The binder covered a patch of a GIY-YIG domain-containing protein where strands, loops and part of a helix come together. The strands offered hydrophobic side chains and backbone groups open to hydrogen bonding, with acidic and basic residues close by.

Target sequence: MAEQTLNQTFDGYWREPNKSGLPKSSGVYCVYECTHNTSEKTVSIHKLIYIGEAADVNQRVATHDRLEDWKKHVRQGNELCYSFTPVDSYYRERVEAAFIFRHKPPENTEYVKNFPFDKTIVKSTGKIALIDEFFVANTTK

Starting design, a helical minibinder of 94 residues: LTDDEVEEIFMEIQEVFRKSLAYYEEKGLGGKKMIEGLKSMFKAIFKSKAAYKAEKKRHPENYNLFVDFISENSKISKELIKEALDLFVELYMN

Folding the sequences together gives this model.
């Protein structure tokens, strides 16, 4: 596709014990280190660890073989949590690649230095800790 | 400034803000009023043209605080920051 402006709304955060509540649908998900404040019922987001995509994000996160790798980024007393933005299958890889290229999470390897899609402008809202509200991913040579 | 230049400069402003604000909060730097003013200005930029203009007019202290904060934590001049913010809002906000 040619140049696109994509508007992505994130929902979240699902903590690790509640990850079964992630949508059973197509989209992009973010993996974070967080601290849960039980008395305030809040999470504090510390680190963006990984960005992925799936046709069924619930199933992908439930069965992900990278869980132990993600846990290496989680300090004692903290936990993993997740956010989600819906993306249909046509744009799913392009959207994932744009977020990875811009934010370069430590557990991602593909798309970190290479963006093979046409210029993509992304505007994000919602649960976007450590995710830029606006960015441009330009095609790399 | 070309559109591509506005995009590049604004993305740098955004990155500087996020990293520098996170550092200030981690180290307990700045006062509560400073942190709240910075966040208020940043939110207004992404809300709408009208919200950006309203924040500048009603709370010039927040606008000036934001511009100073970016300038002090980057190599971007205050004049370029102001120009890039105005142009970004015109080009990309409703």
């Amino acid at each position: 596709m040619a140049e696109q402006t994509l508007n992505q709304t994130f929902d979240g955060y699902w903590r690790e014990p509640n990850k079964s509540g992630l949508p059973k649908s197509s989209g992009v998900y973010c993996v974070y280190e967080c601290t849960h404040n039980t008395s305030e019922k809040t999470v504090s987001i510390h680190k963006l660890i990984y960005i992925g995509e799936a046709a069924d994000v619930n199933q992908r996160v439930a069965t992900h073989d990278r869980l132990e790798d993600w846990k290496k980024h989680v300090r004692q007393g903290n936990e993993l949590c997740y956010s989600f933005t819906p993306v249909d299958s046509y744009y799913r890889e392009r959207v994932e690649a744009a977020f990875i290229f811009r934010h370069k999470p430590p557990e991602n390897t593909e798309y970190v230095k290479n963006f093979p899609f046409d210029k993509t402008i992304v505007k994000s809202t919602g649960k976007i800790a450590l995710i830029d509200e606006f960015f441009v991913a330009n095609t790399t040579k | 400034l070309t559109d591509d230049e506005v995009e590049e400069i604004f993305m740098e402003i955004q990155e500087v803000f996020r990293k520098s604000l996170a550092y200030y909060e981690e180290k307990g730097l700045g006062g509560k009023k400073m942190i709240e003013g910075l966040k208020s200005m940043f939110k207004a930029i992404f809300k709408s043209k009208a919200a950006y203009k309203a924040e500048k007019k009603r709370h010039p202290e927040n606008y000036n605080l934001f511009v100073d904060f970016i300038s002090e934590n980057s190599k971007i001049s205050k004049e370029l920051i102001k120009e890039a913010l105005d142009l970004f809002v015109e080009l990309y906000m409703n």

Every structure and outcome here was a computed prediction, and none was measured.

In the starting model, the binder's first helix supplied most of the interface, from Asp4 to Arg18. Its second helix set Phe42 and Phe46 against the target's Glu133, while its fifth brought Phe88 and Tyr92 to the target's Phe134. Each variant was made from, and compared with, the best design so far, called the template.

## Lysine at 14

Lysine in place of the binder's Gln14 scored far below the template. The glutamine had rested against the target's Asp132 and hydrogen-bonded to the backbone of Glu133 and Phe134, whereas the variant had no reliable placement on the target. An amide can both donate and accept hydrogen bonds, so lysine, which only donates, was probably a poor match for that backbone.

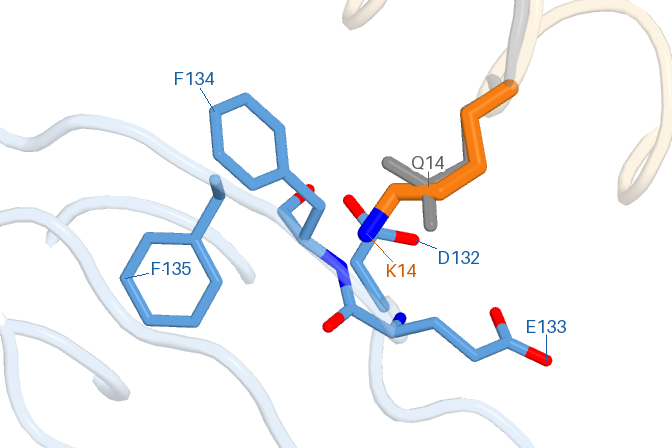
Lysine (orange) in place of Gln14 (gray), laid onto the template's pose, with target residues Asp132 to Phe135 in blue. These views use one predicted model apiece and draw its polar contacts as dashes; the description keeps to bonds found in a majority of the models.

## Glutamate at 18

With glutamate in place of Arg18, the variant fell far below the template. This first-helix arginine had formed a salt bridge with the target's Asp132. The new complex was too uncertain to read, but putting one negative charge opposite another plausibly turned attraction into repulsion.

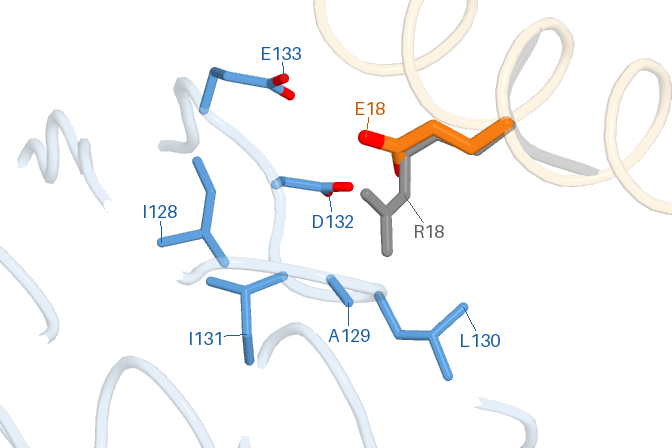
Glutamate in place of Arg18, laid onto the template's pose, with target residues Ile128 to Glu133.

## Valine at 11, lysine at 14

Valine in place of Met11, combined with lysine in place of Gln14, scored far below the template. Met11 had reached from the first helix to the target's Arg102, Phe134, Phe135 and Val136, a span that a short, branched valine might not cover. No dependable complex emerged, but the lysine had done that alone, so valine's own effect remained unknown.

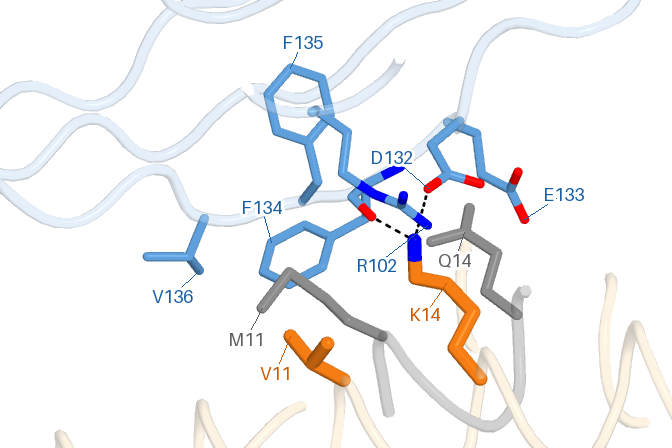
Valine in place of Met11 and lysine in place of Gln14, with the target's Arg102 and Asp132 to Val136.

## Methionine at 42

Methionine in place of Phe42 scored about level with the template and was not kept. The ring had leaned on the target's Glu133, while methionine found no lasting partner. Nearby, the binder's Phe46 gained contact with the target's Phe134, which may have offset the loss.

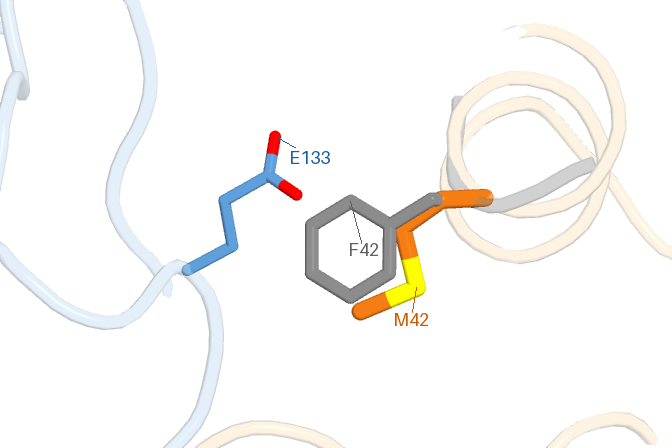
Methionine in place of Phe42, with the target's Glu133.

## Asparagine at 14

Asparagine in place of Gln14 left the variant far below the template, and its position on the target was uncertain. Asparagine keeps the amide but is one carbon shorter. Reach therefore seemed to matter as well as chemistry in meeting the target's backbone at Glu133 and Phe134.

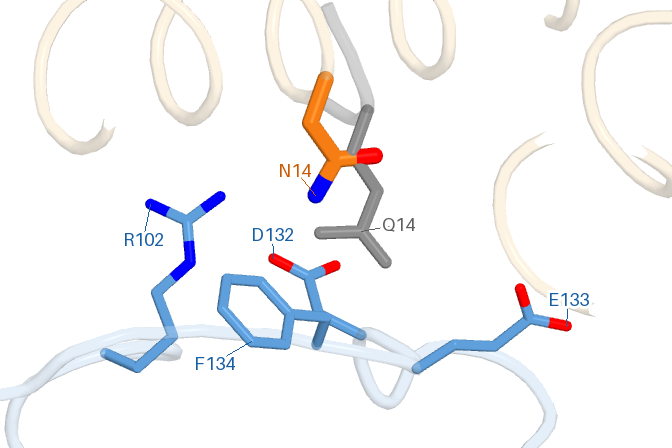
Asparagine in place of Gln14, with the target's Arg102 and Asp132 to Phe134.

## Phenylalanine at 14, lysine at 18

A variant with phenylalanine in place of Gln14 and lysine in place of Arg18 scored far below the template. It could not be placed with confidence. Phenylalanine's ring cannot reproduce glutamine's hydrogen bonds, and lysine, though positive, lacks the forked head that arginine offered the target's Asp132. Either replacement, or both, could have been responsible.

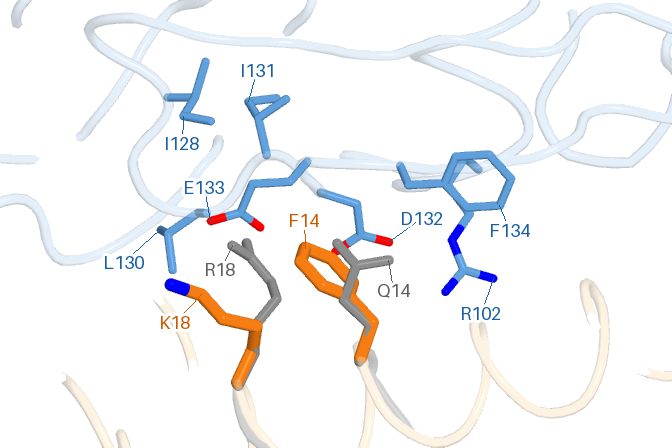
Phenylalanine in place of Gln14 and lysine in place of Arg18, laid onto the template's pose, with target residues including Leu130 to Phe134.

## Aspartate at 46, phenylalanine at 92

Aspartate in place of Phe46 and phenylalanine in place of Tyr92 together scored far below the template, with no trustworthy arrangement of the chains. The first replacement put an acid where a ring had met the target's acidic Glu133. The second removed only a hydroxyl from a residue that had touched the target's Phe134 and hydrogen-bonded to Lys123 through its own backbone. Chemistry made aspartate the likelier cause, but neither was tested alone.

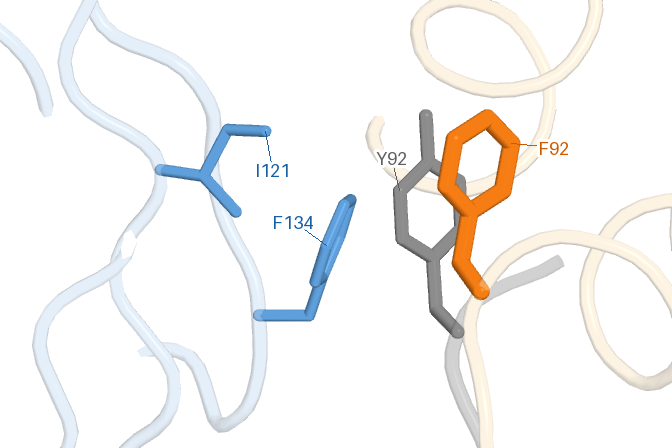
Phenylalanine in place of Tyr92, laid onto the template's pose, with the target's Ile121 and Phe134.

## Asparagine at 14, tryptophan at 92

Pairing asparagine in place of Gln14 with tryptophan in place of Tyr92 gave a variant far below the template. The complex was again poorly defined, as it had been with asparagine alone. That left open whether a larger ring on the fifth helix could fit beside the target's Phe134.

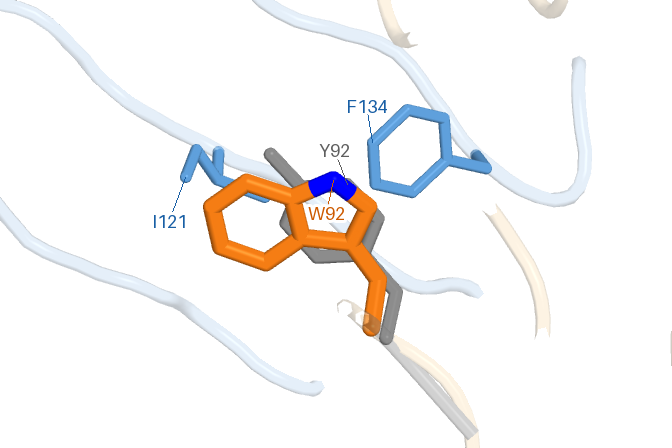
Tryptophan in place of Tyr92, laid onto the template's pose, with the target's Ile121 and Phe134.

## Phenylalanine at 11, isoleucine at 42

Phenylalanine in place of Met11, along with isoleucine in place of Phe42, scored far below the template and gave no convincing complex. A rigid ring may have fitted badly where flexible methionine had lain between the target's Arg102 and the strand from Phe134 to Val136. Position 42 had tolerated methionine, but isoleucine could still have contributed to the drop.

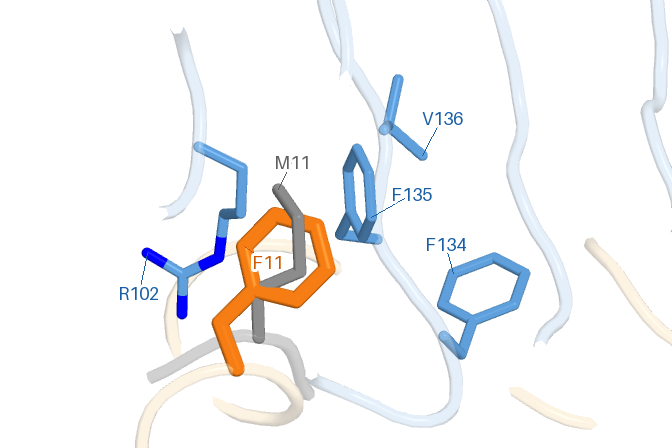
Phenylalanine in place of Met11, with the target's Arg102 and Phe134 to Val136.

## Glutamine at 7, tryptophan at 88

With glutamine in place of Glu7 and tryptophan in place of Phe88, the variant roughly matched the template, which stayed as it was. On the first helix, glutamine exchanged a salt bridge with the target's Lys119 for a hydrogen bond and still touched Val136. Tryptophan lay against the target's Phe134, as the smaller ring had. Both kept their partners, consistent with the even result.

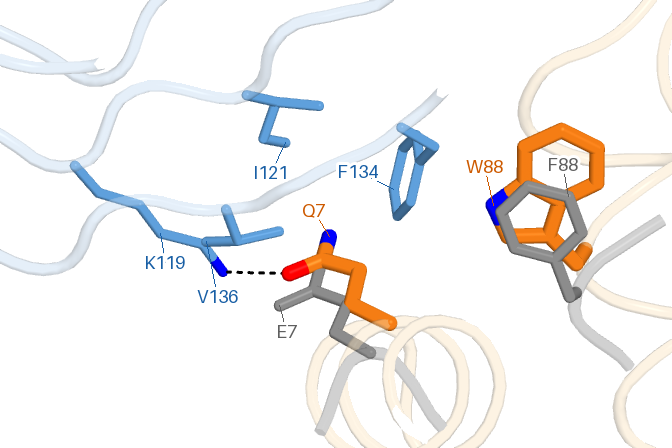
Glutamine in place of Glu7 and tryptophan in place of Phe88, with the target's Lys119, Ile121, Phe134 and Val136.

## Tyrosine at 11

Tyrosine in place of Met11 scored far below the template. Methionine's contacts with the target's Arg102 and the neighboring strand gave way to an unreliable placement. This single replacement showed that position 11 was sensitive in its own right, perhaps because a flat ring cannot bend to follow the surface.

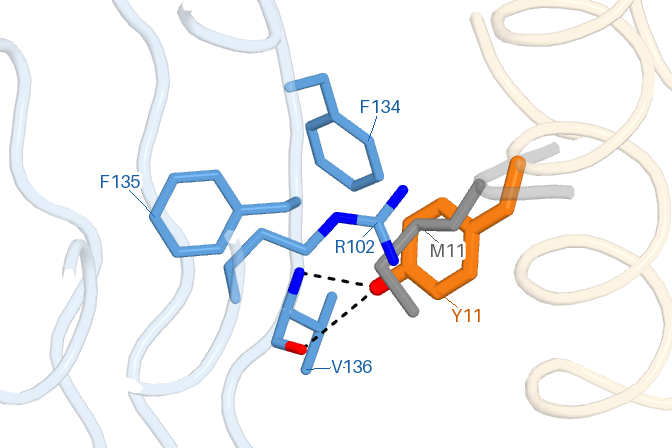
Tyrosine in place of Met11, with the target's Arg102 and Phe134 to Val136.

## Alanine at 7

Alanine in place of Glu7 scored far above the template, and this variant became the new template. Glutamate's salt bridge with the target's Lys119 and its contact with Val136 were gone, and alanine's methyl group sat against Phe134 instead. A small, helix-favoring residue may have let the first helix settle better on the hydrophobic strand. Glutamine, which had removed the charge but kept the bulk, had brought no such gain in its paired variant.

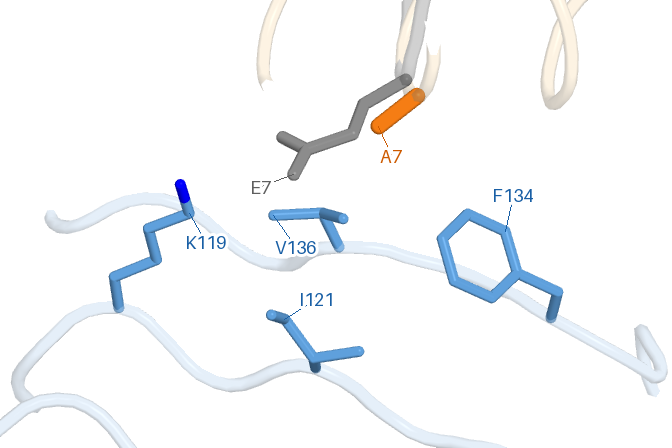
Alanine in place of Glu7, with the target's Lys119, Ile121, Phe134 and Val136.

## Serine at 15

Serine in place of Glu15 lifted the variant above the template and was carried forward with Ala7. In the starting design, this first-helix glutamate had formed a salt bridge with the target's Arg102, but in the current template it only grazed that residue. Serine made no consistent contact in this variant, so the contacts did not explain the gain.

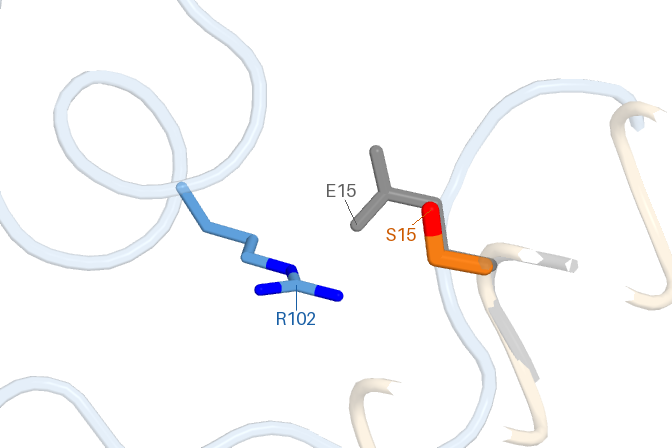
Serine in place of Glu15, with the target's Arg102.

## Tryptophan at 10

Tryptophan in place of Phe10 scored below the template and was dropped. Both rings reached from the first helix to the target's Phe134, and the binder's Phe46 now touched it too. The extra bulk may have been awkward in a busy spot, though no lost contact accounted for the decline.

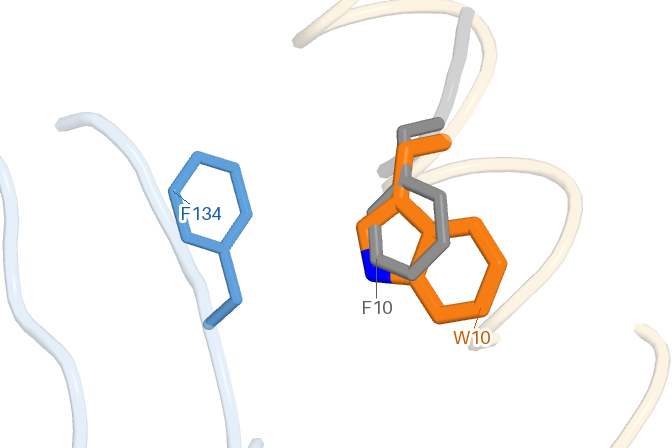
Tryptophan in place of Phe10, with the target's Phe134.

## Tryptophan at 11

The variant with tryptophan in place of Met11 came in below the template, so methionine stayed. Tryptophan kept contact with the target's Arg102 and Phe135 and added a hydrogen bond to Asp132, but lost Phe134 and Val136. Elsewhere, the binder's Glu8 gained a salt bridge with Arg102, and its Arg18 hydrogen-bonded to the backbone of the target's Ile131. These polar additions apparently did not make up for a poorer fit along the strand.

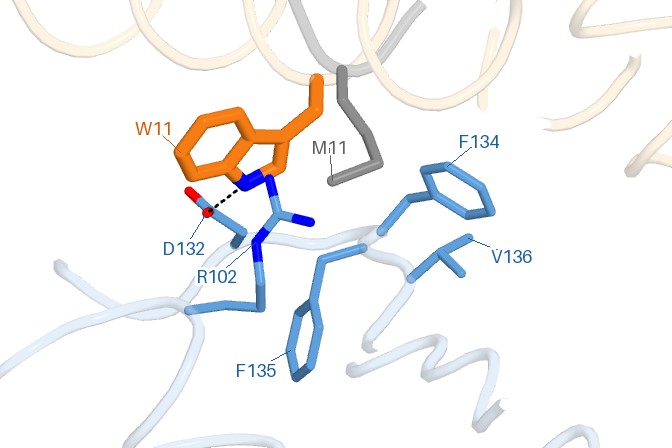
Tryptophan in place of Met11, with the target's Arg102, Asp132 and Phe134 to Val136.

## Isoleucine at 10, lysine at 42

Isoleucine in place of Phe10 and lysine in place of Phe42 together scored above the template, and both were kept. Isoleucine maintained contact with the target's Phe134, while lysine formed a salt bridge with Glu133, where the ring had merely rested. The binder's Phe46 gained contact with Phe134 as Met11 lost it, and Met11's backbone hydrogen-bonded to the target's Arg102. The new charge pair was a plausible reason for the gain, but the two replacements were never separated.

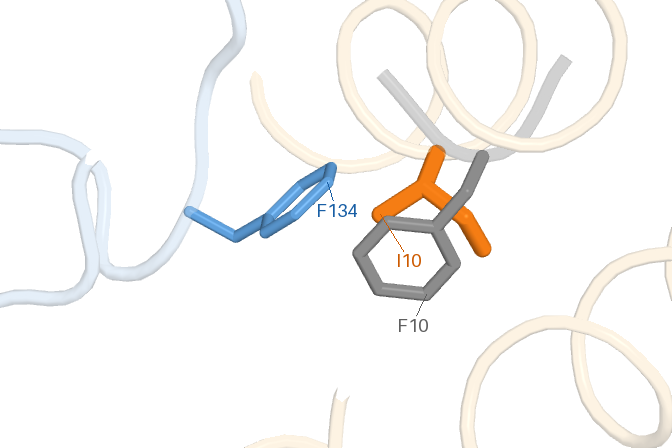
Isoleucine in place of Phe10, with the target's Phe134.

## What the predictions favored

The best design carried Ala7, Ile10, Ser15 and Lys42. It scored far above the start, with a confidently predicted interface in which Ser15 now hydrogen-bonded to the target's Arg102 and Arg18 also touched the target's Leu130.

Final sequence: LTDDEVAEIIMEIQSVFRKSLAYYEEKGLGGKKMIEGLKSMKKAIFKSKAAYKAEKKRHPENYNLFVDFISENSKISKELIKEALDLFVELYMN

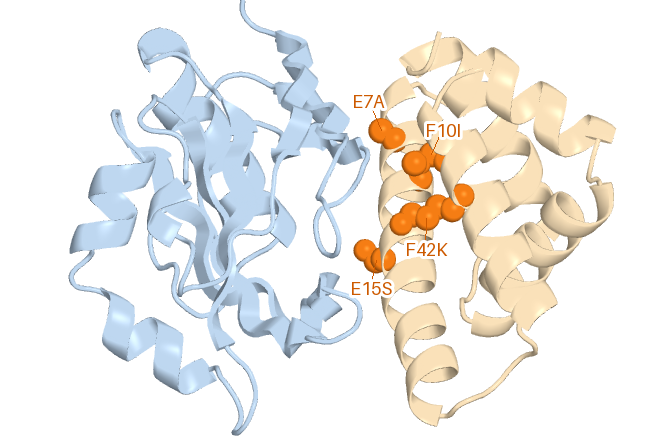
The whole final complex, with the target in pale blue, the binder in pale orange and side chains that differ from the start as orange spheres.

The predictions favored a first helix with flexible methionine at 11, glutamine at 14 to reach the target's backbone, and arginine at 18 opposite the target's Asp132. Around the target's Phe134, they favored a hydrophobic rim, with small alanine at 7, isoleucine or phenylalanine at 10, and the retained aromatics at 46, 88 and 92. Serine was preferred to glutamate at 15. Opposite charges paired the binder's Lys42 and Asp4 with the target's Glu133 and Lys119, although Lys42 was never tested alone and Asp4 was never varied.

The same predictions argued against aromatic rings at 11, lysine or a shorter amide at 14, a negative charge at 18 and tryptophan at 10. An acid at 46 was also suspect, on weaker evidence.